# Side-chain requirements of a minibinder against a flavodoxin

A binding site made of protruding greasy side chains and glycine-rich loops poses a double chemical problem. The side chains must be covered by something nonpolar, while the loops offer little except backbone, whose polar groups are costly to remove from water without supplying a partner. Such a site was examined on a flavodoxin from Bacillota, using a helical minibinder of 91 residues. All structures and effects on binding described here were computed, and none was measured.

Target sequence: MRTIILYYTFGGATMTEAEKLASELKADCVRVREKKKRGLFTAFLPGCPQAMKRKASDIEPLGVDLTGYDRIALGAPIWASYPAPAFNSMVKLLPANKEVELFFCSGGGDTSESRAGTIKLVEDMGCTVVSYRDVNTGGKPKKLEE

Starting binder sequence: MSKLERLLNIVMDMIESLLIKFSIEIMKLQKKLPSDEFFKVASKKLKKLKKKILKSFEENYDIKDPTVKEVKKILKKEFKKLKEAIKKMAQ

The two are predicted to dock like this:
């Protein structure tokens, strides 16, 4: 079974989870980047409505052919109970007839409100959702070690 | 990845949920309030958010550390950008 992980990260939490999953599954791991950078604090003012409306943001070319994989994992942060906009861009790249895993990261949110719609987006591409996780990455910060 | 980038990522992960919650509240206020009331109420909420975040940051990190000082400067600059964004929303 060949697995690839695609993830969008704004902070570092989704990246950390994606790298952990890549090691566990011995999967290829590719970071998805938006073409336009978002402001660190202002990102969520336009970004949350965009996520709620299922808008697909403009992303950099993926640089990898997804048709060669049996399983594709998609990861993104949770913005206002929805996956961040780049997730919608990743879904549009899915080839048909693949098994898809979904993981969404936040410090305290969840996607229960949007889950059914998110699964439908993936199924509309001709894929099957075989795993769905909301990952709690919250906790008190640790001191920066030298 | 530099020490600065690592610390900034950690801090952004810590405060992301607060920023999201704040952004949702601001959007609800914009729909609910006239522009002048919106800006007044939103500015007050931003001031409270800024105090909470900067206090927590100073409690968890040594502000004498040059990397920590630089992150604090970045955070302050980002709060100014957030206030300007809210001001534009009020227009």
């Amino acid at each position: 079974m060949r697995t690839i992980i695609l993830y969008y990260t704004f902070g570092g939490a989704t990246m950390t989870e994606a790298e952990k999953l890549a090691s566990e599954l011995k999967a290829d791991c590719v970071r998805v980047r938006e073409k336009k950078k978002r402001g660190l604090f202002t990102a969520f003012l336009p970004g949350c409505p965009q996520a709620m409306k299922r808008k697909a943001s403009d992303i950099e070319p993926l640089g990898v052919d997804l048709t060669g994989y049996d399983r594709i994992a998609l990861g993104a942060p949770i913005w206002a109970s929805y996956p961040a906009p780049a997730f919608n861009s990743m879904v549009k790249l899915l080839p048909a007839n693949k098994e898809v895993e979904l993981f969404f990261c936040s410090g305290g949110g969840d996607t229960s409100e949007s889950r059914a719609g998110t699964i439908k987006l993936v199924e509309d591409m001709g894929c099957t959702v075989v795993s769905y996780r909301d990952v709690n990455t919250g906790g008190k910060p640790k001191k920066l070690e030298e | 990845m530099s020490k600065l980038e690592r610390l900034l990522n950690i801090v952004m992960d810590m405060i992301e949920s607060l920023l999201i919650k704040f952004s949702i509240e601001i959007m609800k206020l914009q729909k609910k309030l006239p522009s002048d009331e919106f800006f007044k109420v939103a500015s007050k909420k931003l001031k409270k958010l800024k105090k909470k975040i900067l206090k927590s940051f100073e409690e968890n990190y040594d502000i004498k550390d040059p990397t920590v000082k630089e992150v604090k400067k970045i955070l302050k600059k980002e709060f100014k950008k957030l206030k300007e964004a809210i001001k534009k929303m009020a227009q």

In the starting model, helices 1 and 3 of the binder met the target's Leu40, Phe41, Phe44 and Leu45. Helix 1 also reached target Gly12, Ala13, Trp79 and Ala80, and both it and a binder loop touched the target segment from Pro141 to Leu144. Each mutant was made from, and compared with, the current lead, meaning the best design so far. Substitutions always refer to the binder.

(1) Changing Met14 to Val and Ile20 to Gln in helix 1, with Ile74 to Leu and Leu82 to Phe in helix 3, was predicted to hurt binding greatly. Gln20 kept the isoleucine's contacts with target Phe44, Cys48 and Trp79 and added hydrogen bonds to the backbone of Ile78 and Ala80. Val14 touched more of the target loop around Pro141, Phe82 kept the leucine's partners, and Leu74 lost a marginal contact. Burying an amide among nonpolar groups may have cost more than its hydrogen bonds repaid, although no substitution was isolated. The starting design remained the lead.

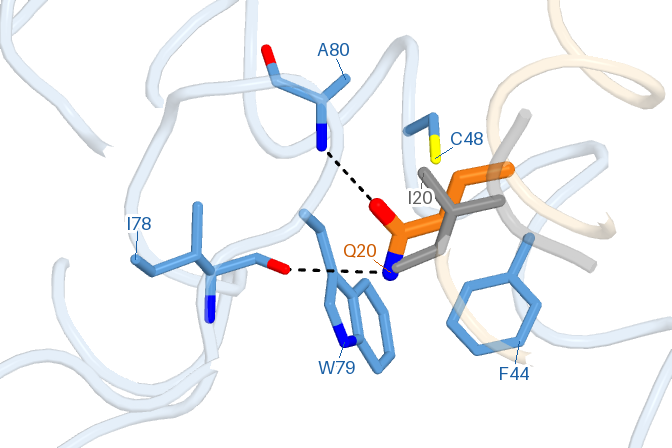
Ile20 to Gln beside target Phe44, Cys48, Ile78, Trp79 and Ala80, with the old side chain in gray, the new in orange and the target in blue. Throughout, dashed lines are the polar contacts of just the one model drawn; only those that persist from model to model count as bonds in the text.

(2) Against the current lead, Ile15 to Leu with Ile24 to Glu, both in helix 1, gave much weaker predicted binding. Leu15 still rested on target Phe41 and Glu24 on Ala80, so the contacts alone did not explain the loss. A carboxylate against an alanine methyl group was the likelier liability, since it would shed water without finding a countercharge.

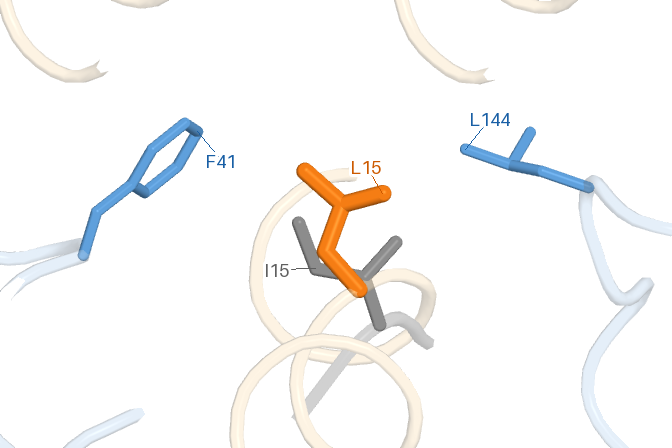
Ile15 to Leu, with target Phe41 and Leu144.

(3) Under Asp13 to Tyr and Ile15 to Phe in helix 1, Tyr61 to Phe in the loop and Leu82 to Ser in helix 3, modelled binding was far worse. Tyr13 exchanged the aspartate's hydrogen bonds to the backbone of target Gly12 and Ala13 for bonds to Thr137 and Gly139. Phe15 left target Phe41, Ser82 only grazed it, and Phe61, lacking a hydroxyl, lost the bond to Lys142. The binder shifted, plausibly because its hold around Phe41 had loosened.

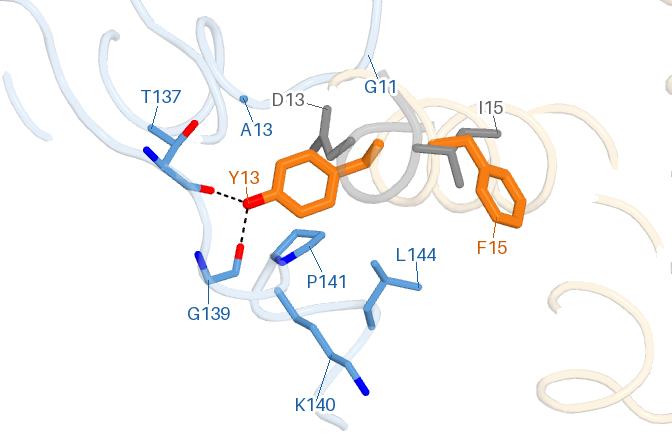
Asp13 to Tyr and Ile15 to Phe, with target Gly11, Ala13, Thr137, Gly139 to Pro141 and Leu144.

(4) If Asp13 to Gln and Leu19 to Met were made in helix 1, binding would probably be about the same. Gln13 bonded to the backbone of target Gly11 in place of Gly12 and Ala13, and Met19 covered Phe41 and Phe44 as leucine had, although binder Glu16 slipped off Phe44. Each replacement appeared to preserve the essential chemistry, polar at 13 and nonpolar at 19. Neither was retained.

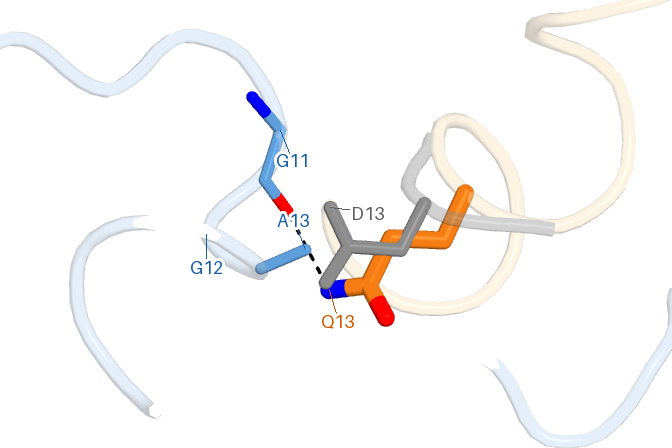
Asp13 to Gln, with target Gly11, Gly12 and Ala13.

(5) With Leu8 to Gln, Asp13 to Tyr and Glu16 to Asp in helix 1 and Phe79 to Leu in helix 3, the predicted interaction was undermined. Tyr13 again turned toward target Thr137, and the shorter Asp16 no longer reached Phe44. Gln8 and Leu79 stayed on target Leu40 and Phe41 respectively, but with a more polar or smaller surface. Poorer cover of these greasy residues could account for the result.

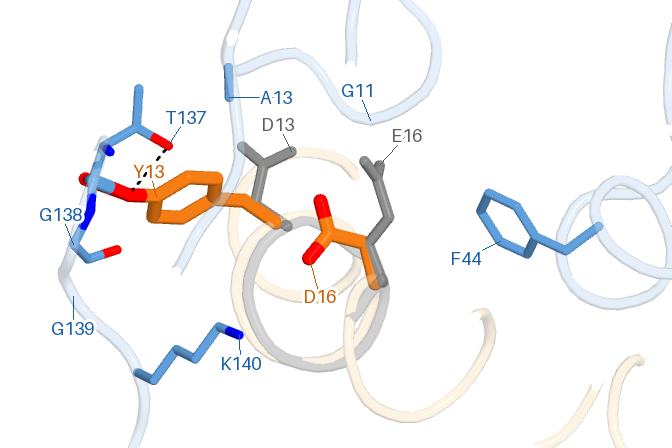
Asp13 to Tyr and Glu16 to Asp, with target Gly11, Ala13, Phe44 and Thr137 to Lys140.

(6) Assessment of Ser23 to Thr in helix 1 with Lys64 to Asp in the loop suggested essentially unchanged binding. Thr23 lay against target Phe44 and Leu45, as serine had, while binder Ile26 lost its contact with Leu45. There was evidently room for an extra methyl group, and the charge reversal at 64 fell on a residue with no steady target contact. The lead was unchanged.

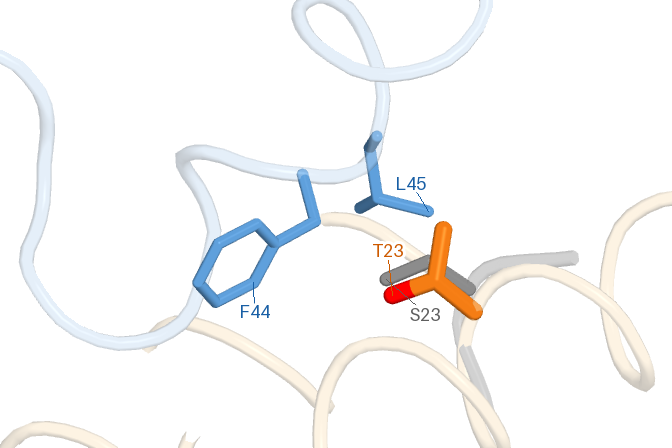
Ser23 to Thr, with target Phe44 and Leu45.

(7) The combination of Arg6 to Gly, Leu8 to Tyr, Ile15 to Ala and Ser23 to Asp, all in helix 1, was predicted to hurt binding severely. No reliable complex was obtained, so only the old contacts could guide interpretation. Residues 8, 15 and 23 had faced target Leu40, Phe41 and the Phe44–Leu45 pair respectively. Alanine would remove packing and aspartate would bring charge to a greasy surface, while glycine might destabilize the helix.

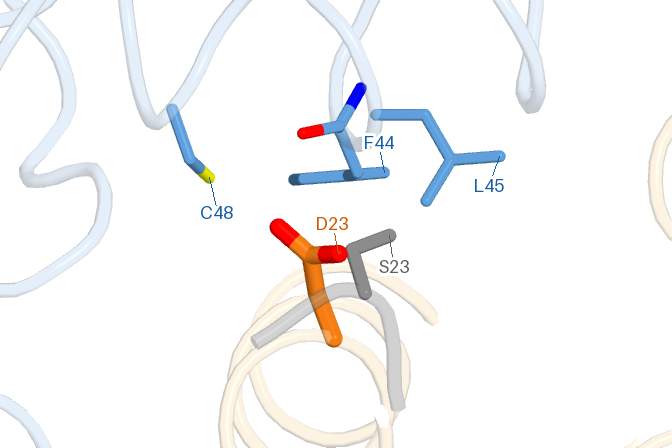
Ser23 to Asp, with target Phe44, Leu45 and Cys48.

(8) Relative to the current lead, Arg6 to Phe in helix 1, Tyr61 to Ser in the loop, and Leu75 to Val and Phe79 to Arg in helix 3 gave weaker computed binding. Residue 6 made no steady target contact in either form, and Ser61 lost the bond to target Lys142. Val75 and Arg79 both still touched target Phe41, but a shorter side chain and a charged one presumably enclosed the ring less well.

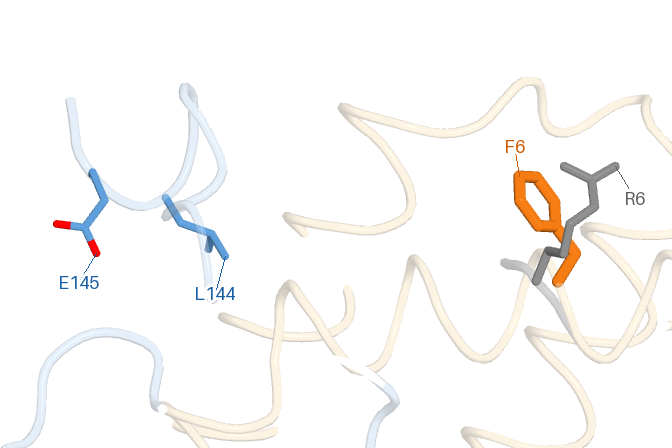
Arg6 to Phe, with target Leu144 and Glu145.

(9) Under Arg6 to Ala, Met14 to Asp and Glu16 to Lys in helix 1 and Ala85 to Glu in helix 3, predicted binding was worse. Asp14 gave up the methionine's contact with target Pro141, Lys16 stayed on Phe44, and Glu85 reached Pro46, while residue 6 remained uninvolved. The binder moved, and its Ile20 lost target Cys48 and Trp79. New contacts with target Phe44 and Met52 apparently did not compensate.

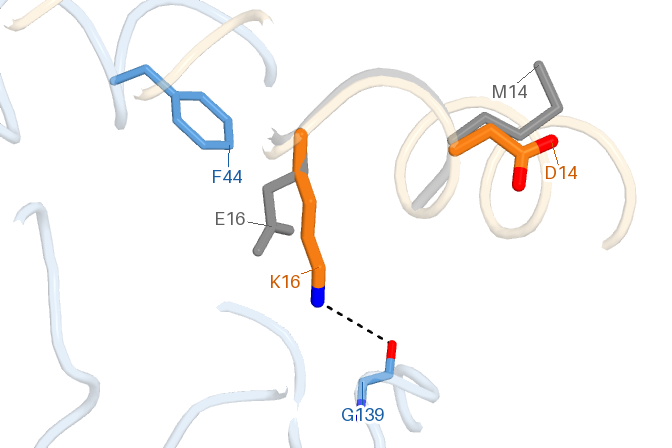
Glu16 to Lys and Met14 to Asp, with target Phe44 and Gly139, the old binder being superposed on the new pose.

(10) Were Leu19 to Ile, Ser23 to Asn and Met27 to Ala made in helix 1, with Tyr61 to Met in the loop, binding would probably be badly compromised. The binder could not be placed with confidence. The three helical positions had covered a strip from target Phe41 through Phe44 and Leu45 to Pro49, and Tyr61 had bonded to Lys142. Altering branching, polarity and length together may have spoiled the fit along that strip.

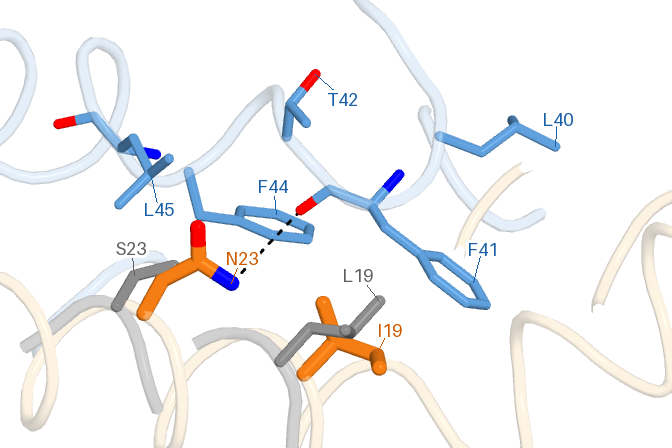
Ser23 to Asn and Leu19 to Ile, with target Leu40, Phe41, Thr42, Phe44 and Leu45.

(11) Owing to Glu16 to Ser and Ile20 to Tyr in helix 1, the modelled interaction was strongly undermined. Ser16 still touched target Phe44, but Tyr20 abandoned Phe44, Cys48 and Trp79 for Ala80. The binder shifted, and its Ile24 lost Ala80. The ring was probably too large for the space isoleucine had filled; together with the Gln20 mutant, this suggested a preference for a compact nonpolar residue.

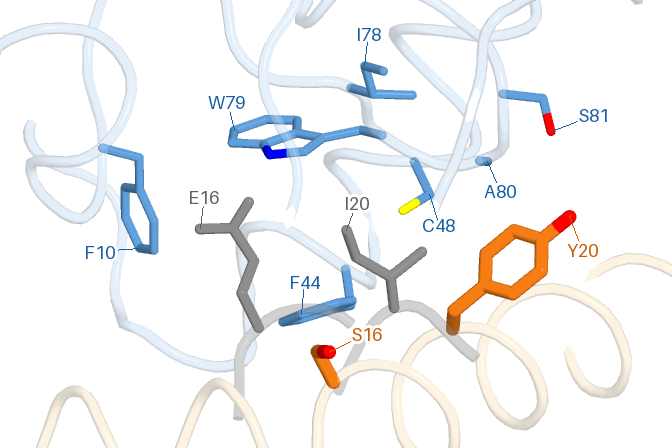
Ile20 to Tyr and Glu16 to Ser, with target Phe10, Phe44, Cys48 and Ile78 to Ser81.

(12) Evaluation of Ser17 to Glu with Met27 to His, both in helix 1, suggested better binding. Serine had made no steady contact, whereas the longer Glu17 reached target Gly108. His27 kept the methionine's packing against target Pro49 and added a hydrogen bond to the backbone of Leu45. An imidazole can offer both a flat face and a hydrogen-bond donor, which may have suited this spot, but the two contributions were not separated. This mutant became the current lead.

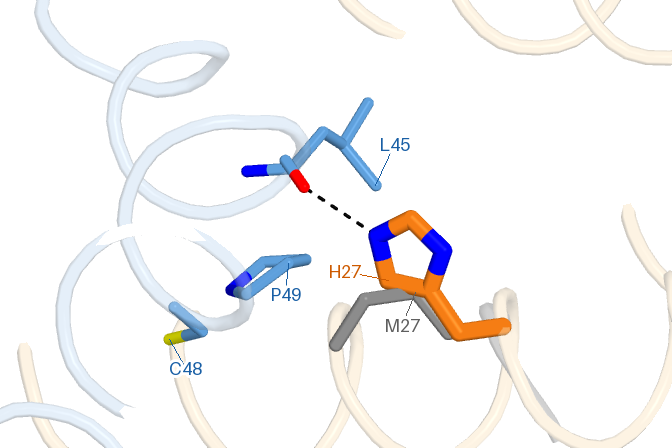
Met27 to His, with target Leu45, Cys48 and Pro49.

(13) Changing Glu16 to Tyr, Glu17 to Leu and Ser23 to Tyr in helix 1, with Asn60 to Val in helix 2, was predicted to hurt binding greatly. No trustworthy arrangement emerged. In the lead, residues 16 and 23 both lay against target Phe44, where two added rings would probably have been crowded. The contacts of Glu17 with target Gly108 and Asn60 with Pro141 were also at stake.

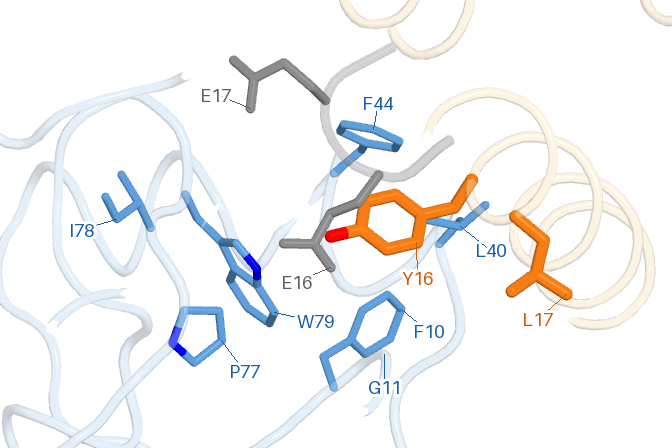
Glu16 to Tyr and Glu17 to Leu, with target Phe10, Gly11, Leu40, Phe44 and Pro77 to Trp79.

(14) Compared with the current lead, Asp13 to Asn in helix 1 with Tyr61 to Leu in the loop was roughly equivalent in predicted binding. Asn13 lost the hydrogen bonds to target Gly12 and Ala13 and only brushed that region, and Leu61 lost both Pro141 and the bond to Lys142. These hydrogen bonds therefore seemed to contribute little, perhaps because water could replace them. The substitutions were not carried forward.

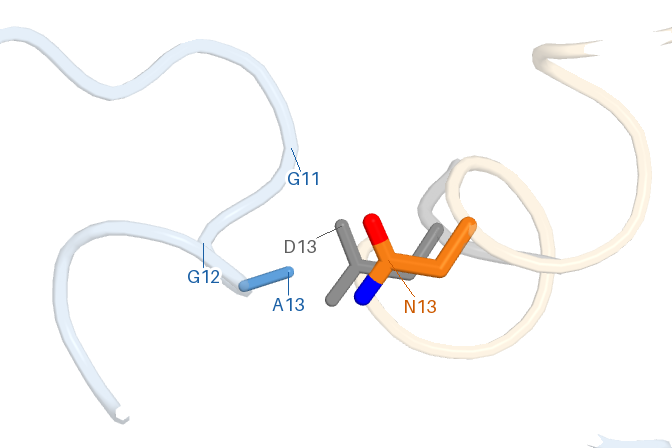
Asp13 to Asn, with target Gly11, Gly12 and Ala13.

(15) Under Asn9 to Gln and Glu17 to Ala in helix 1 and Leu75 to Asn and Glu78 to Arg in helix 3, computed binding was far worse. The complex was too uncertain to yield contacts. In the lead, Glu78 had accepted hydrogen bonds from the backbone of target Leu40 and Phe41, a role arginine cannot fill, and Leu75 had given Phe41 nonpolar cover. Either loss might have been serious, and residues 9 and 17 had also touched the target, at Gly12 and Gly108.

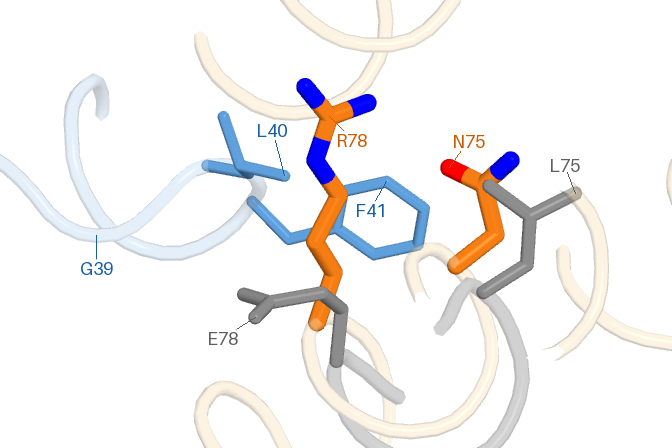
Glu78 to Arg and Leu75 to Asn, superposed on the earlier design's pose, with target Gly39, Leu40 and Phe41.

(16) If Glu17 to Thr and His27 to Arg were made in helix 1, binding would probably be compromised. Thr17 scarcely reached target Gly107 and Gly108, and Arg27 stayed on Pro49 without the hydrogen bond to Leu45. Binder Leu8 and Ile10 also lost target Leu40 and Pro141, respectively. The result supported the value of the Glu17–His27 pair without showing which member mattered more.

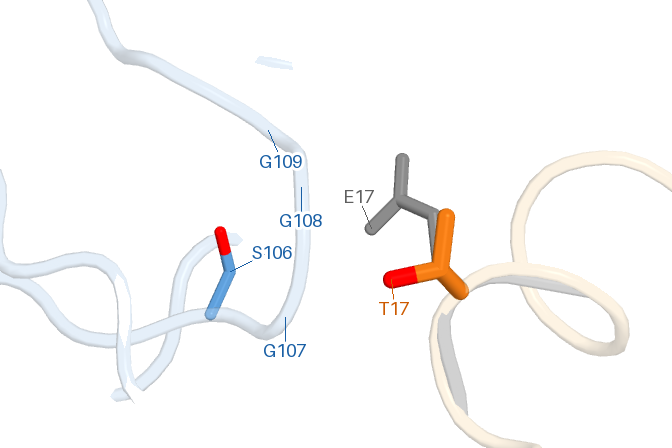
Glu17 to Thr, with target Ser106 to Gly109.

(17) With Ile10 to Phe, Glu16 to Thr and Ile24 to Leu in helix 1 and Lys76 to Leu in helix 3, the predicted interaction was reinforced. Where isoleucine had touched target Pro141, the binder's Phe10 lay along Lys142, Lys143 and Leu144, whose aliphatic portions can support a ring. Thr16 kept target Phe44 while removing a charge beside it, and Leu24 kept Ala80, which binder Ile20 now also reached. Leu76 made no steady target contact. Broader nonpolar packing was a plausible cause, although no substitution could be credited alone. All four were carried into the new lead.

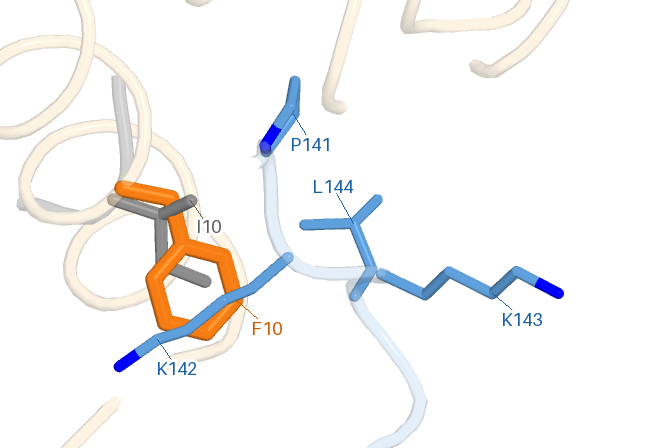
Ile10 to Phe, with target Pro141, Lys142, Lys143 and Leu144.

(18) Assessment of Asn9 to Leu in helix 1 with Glu78 to Ile in helix 3 suggested much poorer binding. No dependable binding mode was found. Asn9 had rested on target Gly11 and Gly12, and Glu78 had bonded to the backbone of Leu40 and Phe41. Nonpolar replacements could have left backbone groups without partners at either site. Both mutants that failed in this way after losing Glu78 had also lost Asn9, so the two effects could not be distinguished.

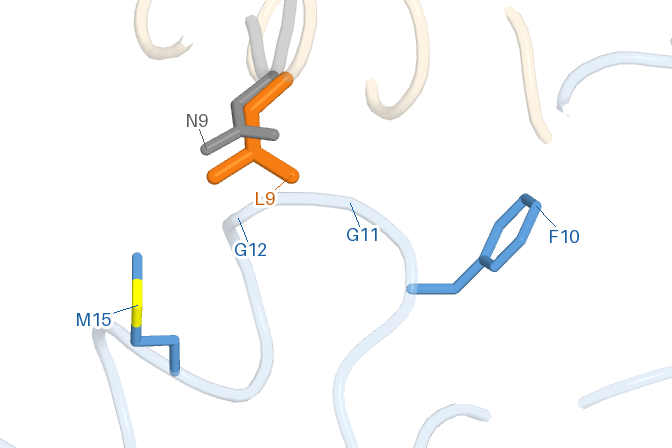
Asn9 to Leu, superposed on the earlier design's pose, with target Phe10, Gly11, Gly12 and Met15.

The best design was mutant 17, which combined Ile10 to Phe, Glu16 to Thr, Ser17 to Glu, Ile24 to Leu, Met27 to His and Lys76 to Leu. Its interface was modelled with confidence, and its predicted binding was far better than that of the starting design.

Final binder sequence: MSKLERLLNFVMDMITELLIKFSLEIHKLQKKLPSDEFFKVASKKLKKLKKKILKSFEENYDIKDPTVKEVKKILLKEFKKLKEAIKKMAQ

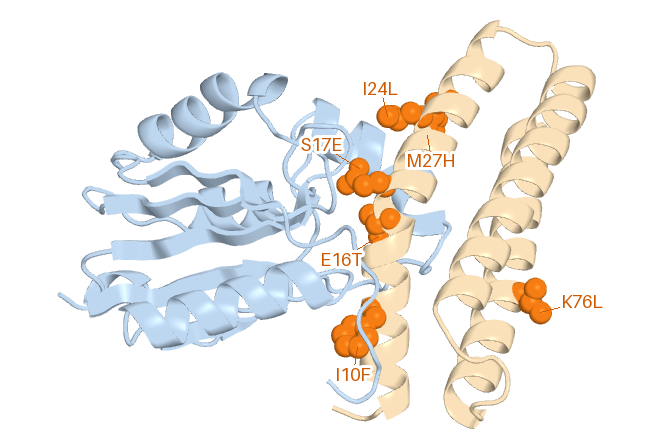
The whole final complex, with the target in pale blue, the binder in pale orange and the side chains that differ from the start as orange spheres.

The predictions favored, above all, continuous nonpolar cover of target Phe41, Phe44 and Leu45, supplied by binder Met12, Ile15, Leu19, Leu75, Phe79 and Leu82. They favored a compact aliphatic residue at binder position 20, beside target Cys48 and Trp79, small uncharged residues at 16 and 23, and an aliphatic one at 24. The gains came with an aromatic ring at 10 against target Lys142 to Leu144, glutamate at 17 near Gly107 and Gly108, and histidine at 27 bonded to the Leu45 backbone. Glu78 and Asn9 appeared best kept, whereas the hydrogen bonds from 13 and 61 seemed dispensable.

The models disfavored tyrosine at binder positions 13, 16, 20 and 23, charge at 23, 24 and 79, an amide at 20, and small or polar replacements of the nonpolar residues around target Phe41. Because every mutant carried several substitutions, these preferences remained inferences from combinations.